User: How can an antibody cover a patch where greasy side chains lie among acidic ones, without leaving charges buried and unpaired? The target is a SWIM-type domain-containing protein from Physalacriaceae.

Target: MPLSILQLADAIIDSVEPTGVTDDALHRLQAVFPDSLILAALDIIDRENVIKYETISGHVHYEVAGSTGTHTVNIGLSLGPASSFCSCPAYIYSVLLYKTHLMCKHVLAVRLAERIRVCNRRAMGQEELAVTLQHRYTNVS

Starting Fv: VH: QVQLVQSGAEVKKPGSSVKVSCKASGYAFKFATYSWVRQAPGQGLEWIGGIRAYSGKTNYNAKFQGRVTITVDKSTTTAYMELSSLRSEDTAVYFCARDGIYRLPQAFEVWGQGTTVTVSS VL: DIQMTQSPSSLSASVGDRVTITCKASQSISNYLAWYQQKPGKAPKFLIYAASTRASGVPDRFSGSGSGTDFTLTISSLQPEDFATYFCQQYYSAPLTFGQGTKLEIK

Structure prediction before any mutation:
């Protein structure tokens, strides 16, 4: 059974230990991802921009905060042909349409942040989060 | 695989500055943190500070704050440490060292050969 | 700042001896401890990390143990090339700090 390059990439990401990205892990990541993508993903993590939302029902999704807005990321989609999704233009154009990339920087950042256990967790429900954000944003000019 | 090659020995007068270079080989330069550690004659090892090569973010030992500047040049894969207002007690061998890539607590896996800096009149 | 205290400061031993060197941290550092070997005029050489994991290419005679505040480096059968100074180093938090060193002399 031939392994797809995406299956190889998934295995490489899943081999990352919780303690961090070692030289060996970086070398394996470089076999399937360009340096610019890996650096962009690590920069997202270093800025603490990976936010994990867990609902009362146990559903998980991620938001990746950036300077121009946030992007919704889903990983581990067990019932579809795609195992991950991002709302960003690079996912739509480079991953889905032109197939020049295996994943966008946001998906890679979420995947790596989960492996090394550095997501900013939001334990609040969606209603609690919406109320909190509404309050903060109505007080900002 | 990774090697760190440092610039040559320096003799300096008190009050001057020294800038030591650390050329890195290998594929990981822009992903790693580079630190500087010194050893005065007959003494132990003292951490000066470090820099994350990708972001340029620095962390300095408070003992050296105000006198030390650590920088990187990504195009030449070289880290630099500049120490100003030199005194005789700054006479030491200065090492660069590389740690892990991301979020590992930092053990120094690879070391440069050292640069002797002598501060004397 | 986390102070690292090594003992003994120096030690003489013969080829074939079992040698132990201890390192004590002023507060818990979990297992974030490394050991280095340094020969005169040379850079430190990475030996042990995570208190007990040997670095690549380090002979089996070197072993580390401990957690929290008390750590030990053991050389099970001393060889002539093991004559050196040994340093422990905590990497739990900045500033990163080293023990003062243990000089191992071979009779």
């Amino acid at each position: 059974m031939p392994l797809s390059i995406l299956q190889l990439a998934d295995a490489i990401i899943d081999s990352v230990e919780p303690t961090g990205v070692t030289d060996d892990a970086l070398h394996r990541l470089q076999a399937v991802f360009p340096d610019s993508l890996i650096l962009a993903a690590l920069d997202i993590i270093d800025r603490e921009n990976v936010i994990k939302y867990e609902t009362i029902s146990g559903h998980v999704h991620y938001e990746v905060a950036g300077s121009t807005g946030t992007h919704t990321v889903n990983i581990g989609l067990s019932l579809g042909p795609a195992s991950s999704f991002c709302s960003c233009p690079a996912y739509i154009y480079s991953v889905l349409l032109y197939k020049t990339h295996l994943m966008c920087k946001h998906v890679l950042a979420v995947r790596l942040a989960e492996r090394i256990r550095v997501c900013n967790r939001r334990a609040m429900g969606q209603e609690e989060l919406a109320v909190t954000l509404q309050h903060r944003y109505t007080n900002v000019s | 695989q990774v090697q760190l090659v440092q610039s040559g020995a320096e003799v300096k007068k008190p009050g001057s500055s020294v800038k030591v270079s650390c050329k890195a080989s290998g594929y990981a330069f822009k992903f790693a943190t580079y630190s500087w550690v010194r050893q005065a004659p007959g003494q132990g090892l003292e951490w000066i500070g470090g820099i994350r090569a990708y972001s340029g973010k620095t962390n300095y030992n408070a003992k050296f704050q105000g006198r030390v500047t650590i920088t990187v040049d990504k195009s030449t894969t070289t880290a630099y440490m500049e120490l100003s207002s030199l005194r005789s007690e700054d006479t030491a061998v200065y090492f660069c060292a590389r740690d892990g890539i991301y979020r590992l607590p930092q053990a120094f896996e690879v070391w440069g050969q050292g640069t002797t800096v002598t501060v004397s009149s | 700042d986390i102070q690292m205290t090594q003992s003994p400061s120096s030690l003489s031993a013969s080829v074939g001896d079992r040698v132990t060197i201890t390192c004590k941290a002023s507060q818990s550092i979990s297992n974030y401890l490394a050991w280095y070997q340094q020969k005169p005029g040379k850079a430190p050489k990475f030996l042990i990390y995570a208190a007990s994991t040997r670095a690549s290419g380090v002979p089996d005679r070197f072993s580390g143990s401990g957690s929290g505040t008390d750590f030990t480096l053991t050389i099970s059968s001393l060889q002539p090339e093991d004559f050196a100074t040994y340093f422990c180093q905590q990497y739990y938090s900045a500033p990163l700090t080293f023990g003062q060193g243990t000089k191992l002399e071979i009779k």

Advisor: Every binding verdict here, like every structure, is computed rather than measured. Numbering is sequential along each chain, and residues without a heavy-chain or light-chain label are the target's.

Initially, heavy-chain Phe31 lies against Leu26, Asp35, Ile38, Leu39 and Leu42, while heavy-chain Tyr102 meets Val21, Leu42, Ile45, Asp46 and Ile116. Heavy-chain Lys30, Arg52 and Arg98 form salt bridges with Asp35, Asp46 and Asp23, respectively.

User: What does the first step, heavy-chain R52G+Y54T+Y102F+R103K, do?

Advisor: Predicted binding is greatly reduced. Glycine cannot keep the CDR-H2 salt bridge to Asp46, and threonine offers Leu39 and Asp43 less surface than tyrosine. The CDR-H3 mutations are chemically milder, but no reliable pose emerges and none of the four is isolated.

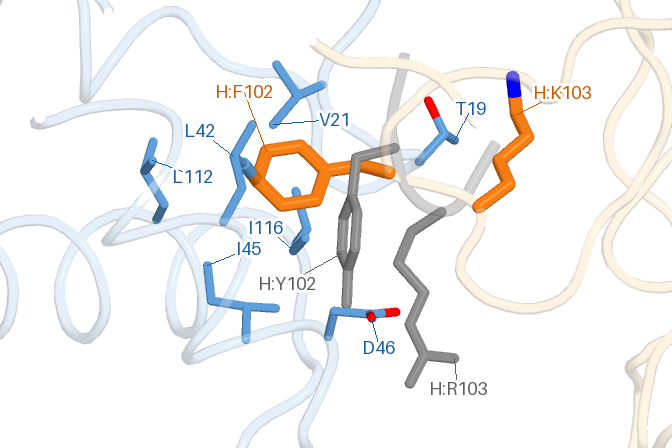
Heavy-chain Y102F+R103K near Val21, Asp46 and Ile116, with old side chains gray, new ones orange and target residues blue. These views use one predicted model apiece and draw its polar contacts as dashes; a bond that most other predictions lack is treated as absent in the text.

User: And heavy-chain Y102L+L104H?

Advisor: This sharply reduces predicted binding. The original CDR-H3 residues make backbone hydrogen bonds to Val21 and Thr19, respectively. New side chains might unsettle that alignment, though the variant's contacts are too uncertain to tell.

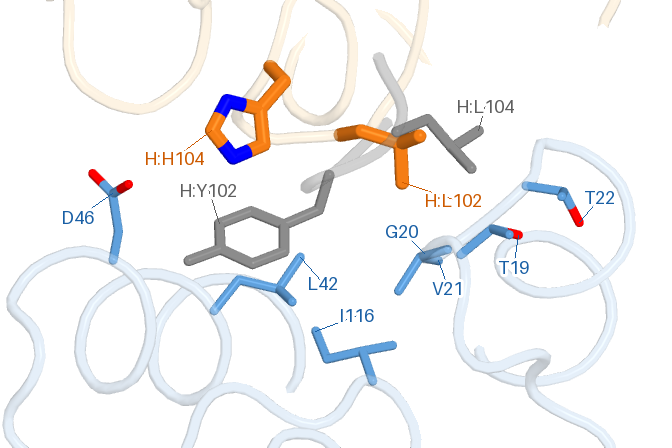
Heavy-chain Y102L+L104H, laid onto the earlier pose, near Thr19, Val21 and Leu42.

User: What about heavy-chain F31W alone?

Advisor: Predicted binding is reduced. This CDR-H1 phenylalanine sits in the largely hydrophobic helical patch around Ile38. Tryptophan may be too bulky there, although its placement is unresolved.

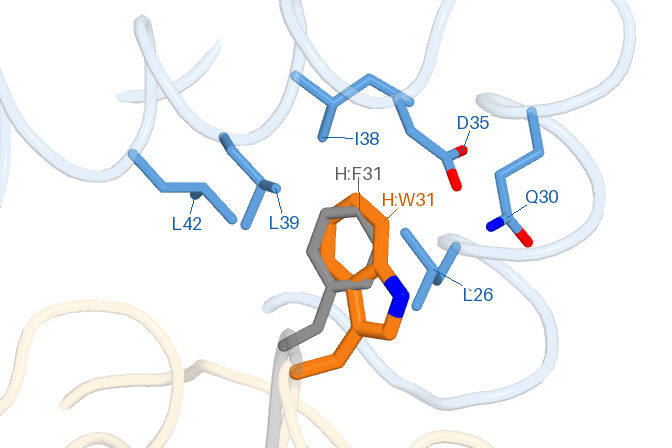
Heavy-chain F31W with Leu26, Ile38, Leu39 and Leu42.

User: How does heavy-chain A28Y+F31A+Y102N+R103L fare?

Advisor: It greatly reduces predicted binding and leaves no dependable pose. Heavy-chain Ala28 only grazes Leu26, and heavy-chain Arg103 rests on Ile116 and Val118. Removing both aromatic rings beside Leu42 seems a likelier cause than changing those two.

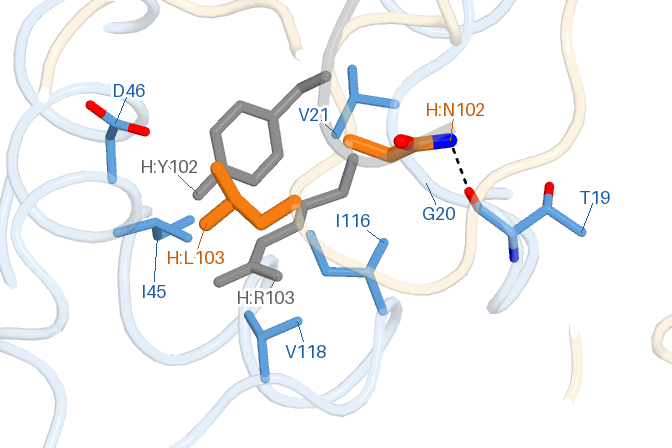
Heavy-chain Y102N+R103L near Ile45, Ile116 and Val118.

User: And heavy-chain A28G+K30T+Y102L+L104E?

Advisor: Again, predicted binding is much reduced. Threonine gives up the charge that pairs with Asp35, and glutamate puts an acid where leucine covers Thr19 and Gly20. Either could hurt, but the new contacts are unknown.

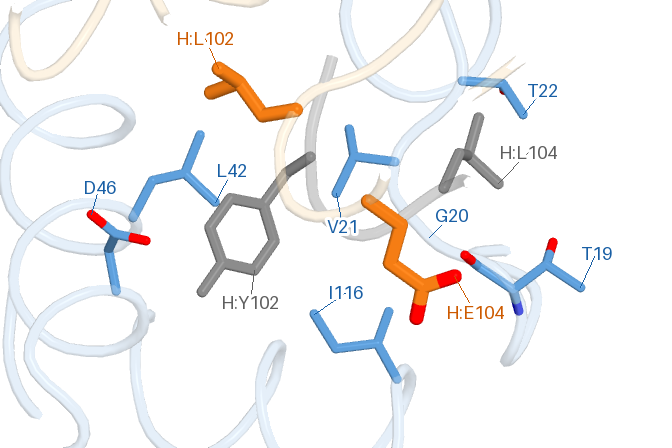
Heavy-chain Y102L+L104E, superimposed on the earlier pose, near Thr19, Gly20 and Leu42.

User: What happens with heavy-chain K30W+I101L?

Advisor: Predicted binding is strongly reduced, so the start remains the running best. Tryptophan cannot form the Asp35 salt bridge, and leucine branches differently from the isoleucine fitted against Val21 and Leu26. Their roles remain guesses without a trustworthy pose.

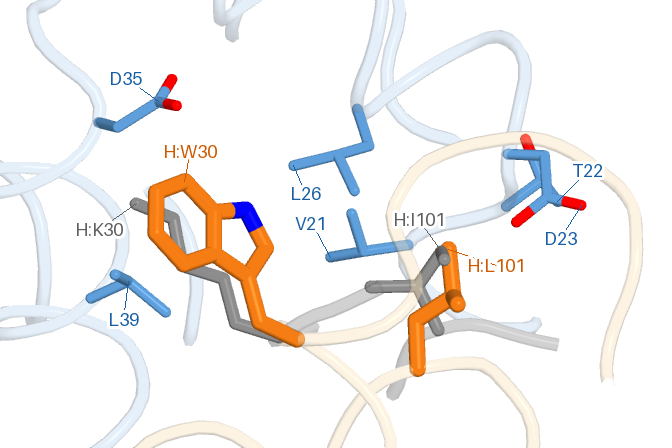
Heavy-chain K30W+I101L with Val21, Leu26, Asp35 and Leu39.

User: And heavy-chain K57R?

Advisor: Predicted binding is improved, making this the running best. The CDR-H2 lysine has no stable contact, while arginine approaches the similarly charged Arg47. As the pose shifts, heavy-chain Leu104 trades packing against Thr19 for Asp46, and heavy-chain Tyr27 loses its hydrogen bond to the Asp23 backbone. These contacts do not readily explain the gain.

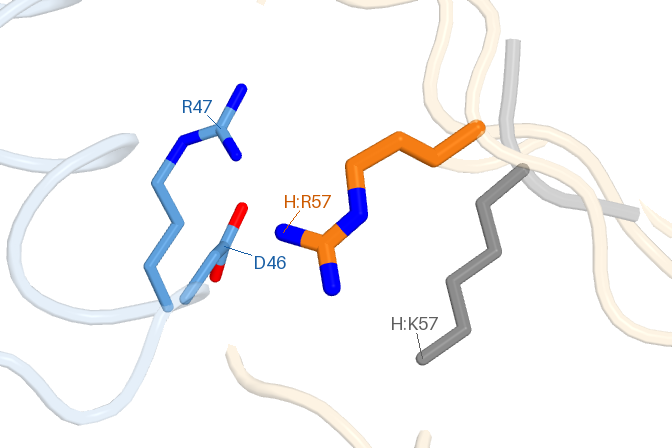
Heavy-chain K57R beside Asp46 and Arg47.

User: What does adding heavy-chain A53L do?

Advisor: It reduces predicted binding severely. This CDR-H2 alanine has no consistent target contact, and the variant cannot be placed reliably. Extra bulk might disturb its neighbours, heavy-chain Arg52 and Tyr54.

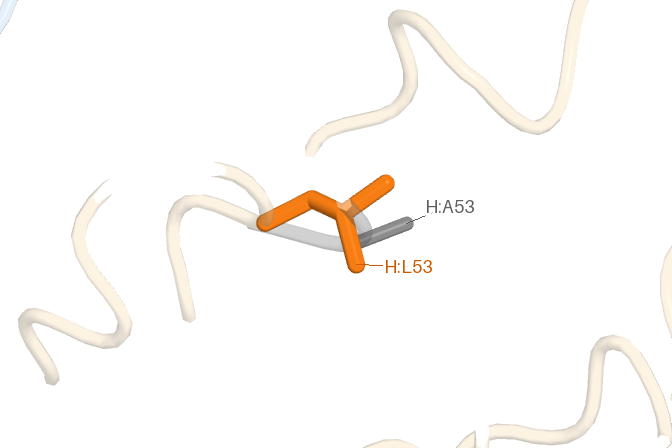
Heavy-chain A53L, with no target residue near enough to draw.

User: How about heavy-chain K30D+A32Y?

Advisor: The pair improves predicted binding and is carried forward. Aspartate touches Leu39, as lysine does in the preceding design. Tyrosine replaces an uninvolved CDR-H1 alanine and hydrogen-bonds to Asp23, plausibly helping by giving that acid another partner, though neither mutation is tested alone.

The pose also moves. Heavy-chain Arg103 gains contact with Val118, heavy-chain Ile101 loses its backbone bond to Val21, heavy-chain Leu104 leaves Asp46, and light-chain Tyr49 leaves Thr19.

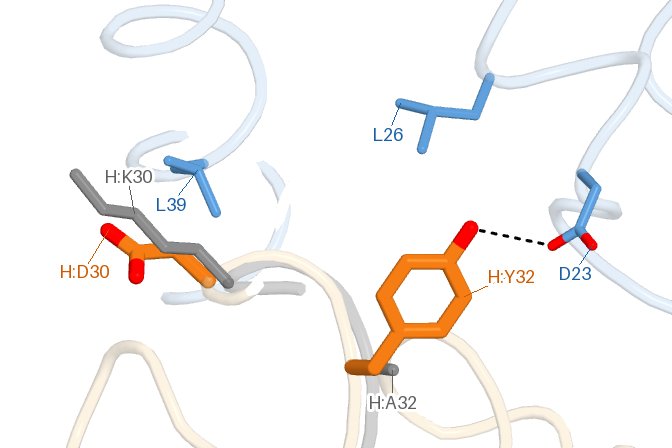
Heavy-chain K30D+A32Y with Asp23, Leu26 and Leu39.

User: And heavy-chain T58I+Y102L+L104N with light-chain A94S?

Advisor: Predicted binding is improved, and all four join the running best. Heavy-chain Leu102 keeps the tyrosine's contacts with Leu42 and Asp46 and adds Ile45, a natural aliphatic partner. Heavy-chain Asn104 only skims Thr19, Gly20 and Val21, replacing leucine's packing against Thr19. The other two positions have no lasting target contact before or after. Heavy-chain Y102L also appears in two earlier losses, so its value may depend on pose and accompanying mutations.

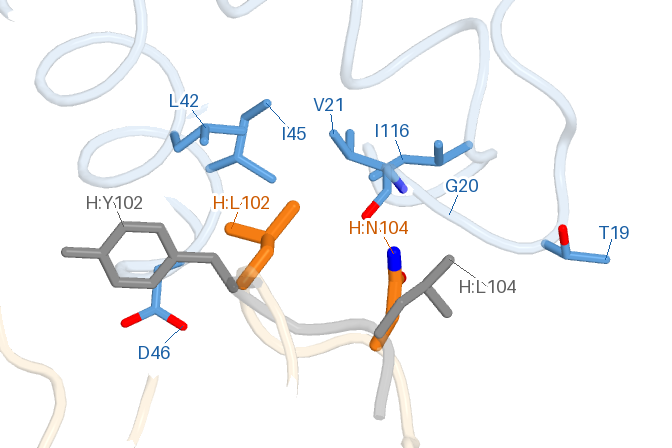
Heavy-chain Y102L+L104N near Thr19, Leu42, Ile45 and Asp46.

User: What does heavy-chain A53L do in this background?

Advisor: Predicted binding is reduced here too. Neither alanine nor leucine holds a target contact, but neighbouring heavy-chain Tyr54 moves from Leu39 and Asp43 to Leu42 and Asp46, and heavy-chain Tyr32 picks up Leu26. The cost is probably indirect.

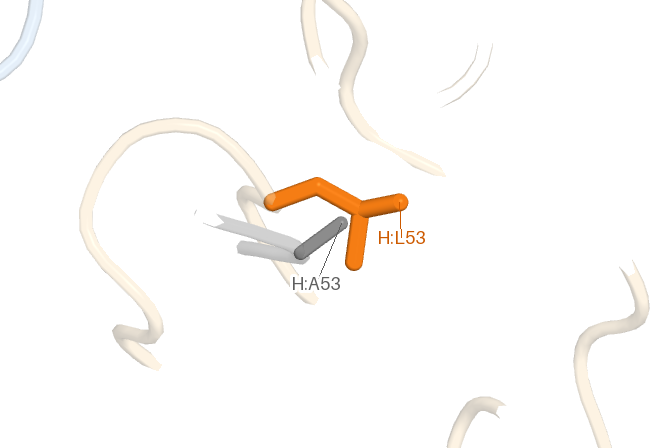
Heavy-chain A53L, with no target residue within drawing range.

User: And heavy-chain R98Y+N104S?

Advisor: This step greatly reduces predicted binding. The CDR-H3 salt bridge to Asp23 gives way to a glancing tyrosine contact, whereas serine brushes the same target loop as asparagine. That points to the lost charge pair, without proving it.

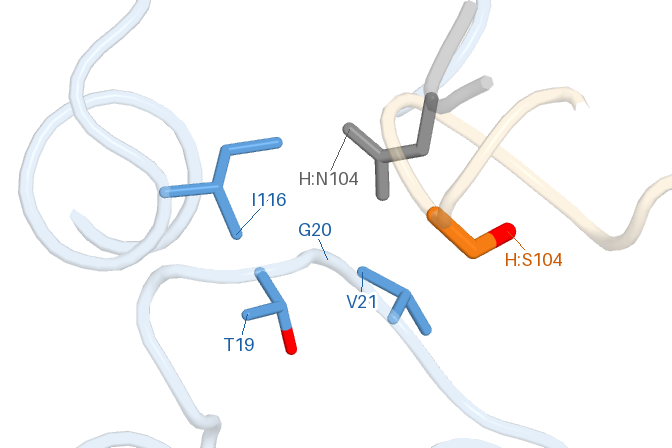
Heavy-chain N104S beside Thr19, Gly20 and Val21.

User: What comes of heavy-chain F31E+R57D+I101L+R103N?

Advisor: Predicted binding is heavily reduced, with no credible pose. Glutamate would bring charge into the phenylalanine's hydrophobic patch. In the running best, heavy-chain Arg57 now pairs with Asp46, which aspartate would probably repel. The other mutations change side chains that cover Val21 and Leu26 or graze Val118.

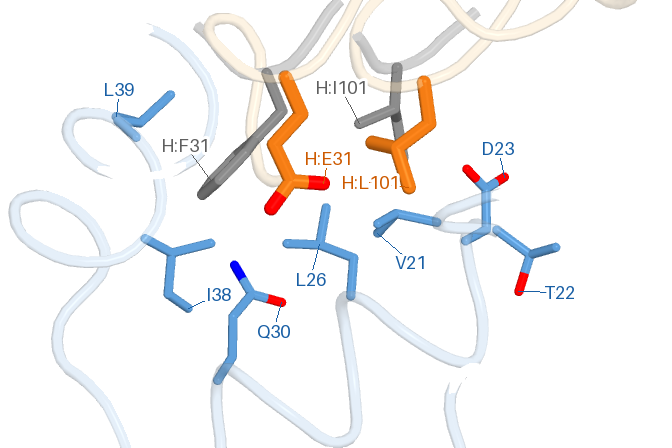
Heavy-chain F31E+I101L, laid onto the earlier pose, near Val21, Leu26 and Ile38.

User: And heavy-chain A28R+D30L+S55F+L102I?

Advisor: Predicted binding is greatly reduced, despite new contacts. Heavy-chain Arg28 hydrogen-bonds to His27 and the Asp23 backbone, and heavy-chain Phe55 covers Leu39 and Asp43, both replacing marginal contacts. Heavy-chain Leu30 keeps Leu39, and heavy-chain Arg57 gains a salt bridge to Asp43.

In the shifted pose, however, heavy-chain Ile102 misses Ile45, and heavy-chain Tyr32 and Tyr54 lose packing against Asp23 and Asp43, respectively. Those losses may outweigh the additions.

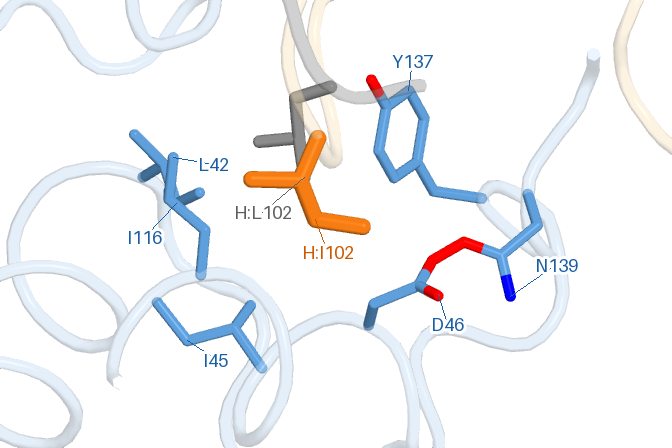
Heavy-chain L102I with Leu42, Ile45 and Asp46.

User: What about heavy-chain F31I+Y32H?

Advisor: It sharply reduces predicted binding. Isoleucine lacks the flat ring that spans the patch around Ile38, and histidine may not reach Asp23 as tyrosine does. Both explanations are inferences, since the pose is unresolved.

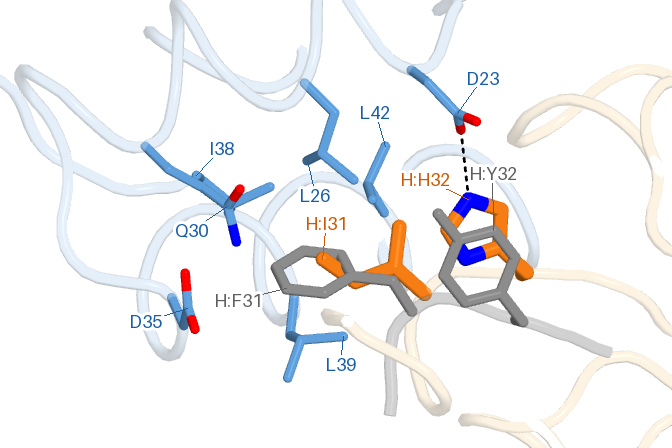
Heavy-chain F31I+Y32H near Asp23, Leu26 and Ile38.

User: And heavy-chain S55R+R57E+L102Y+R103Y?

Advisor: Predicted binding is much reduced. Heavy-chain Glu57 replaces a salt bridge to Asp46 with like charges, and heavy-chain Arg52 loses packing there. Heavy-chain Tyr102 gives up Leu42 and Ile45 for a hydrogen bond to Asp43. Heavy-chain Arg55 pairs with Asp43 but nears Arg47, and heavy-chain Tyr103 meets Asp46 and Ile116, apparently without compensating.

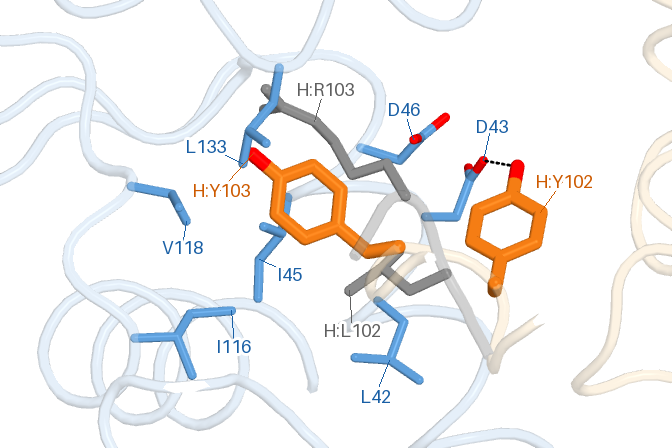
Heavy-chain L102Y+R103Y near Asp43, Asp46 and Ile116, with the old binder laid onto the new pose.

User: Which design is best overall?

Advisor: The one carrying heavy-chain K30D+A32Y+K57R+T58I+Y102L+L104N and light-chain A94S. Its predicted binding is greatly improved over the start, and its interface is modelled with confidence.

Final Fv: VH: QVQLVQSGAEVKKPGSSVKVSCKASGYAFDFYTYSWVRQAPGQGLEWIGGIRAYSGRINYNAKFQGRVTITVDKSTTTAYMELSSLRSEDTAVYFCARDGILRNPQAFEVWGQGTTVTVSS VL: DIQMTQSPSSLSASVGDRVTITCKASQSISNYLAWYQQKPGKAPKFLIYAASTRASGVPDRFSGSGSGTDFTLTISSLQPEDFATYFCQQYYSSPLTFGQGTKLEIK

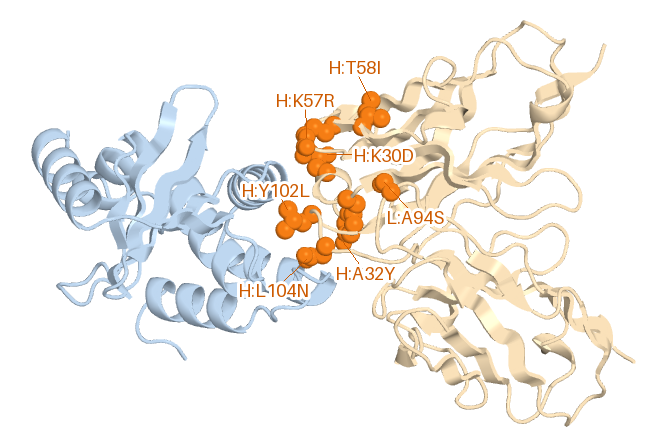
The whole final complex, with the target pale blue, the binder pale orange and side chains that differ from the start as orange spheres.

User: What does this target want from a binder?

Advisor: The predictions favor a fitted hydrophobic centre with partners for the surrounding acids. Heavy-chain Phe31 covers Leu26, Ile38, Leu39 and Leu42, heavy-chain Ile101 covers Val21 and Leu26, and heavy-chain Leu102 reaches Leu42 and Ile45. Asp23 takes a positive charge from heavy-chain Arg98 and a hydrogen bond from heavy-chain Tyr32. Asp46 pairs with heavy-chain Arg52 and Arg57, while the ring of heavy-chain Tyr54 lies along Leu39, Ala40 and Asp43.

Single mutations support arginine over lysine at heavy-chain 57, and argue against tryptophan at heavy-chain 31 and leucine at heavy-chain 53. Less directly, combined mutations suggest keeping phenylalanine at heavy-chain 31, preserving the arginine salt bridges, avoiding acids at heavy-chain 57, and not trading central packing for extra contacts at the rim.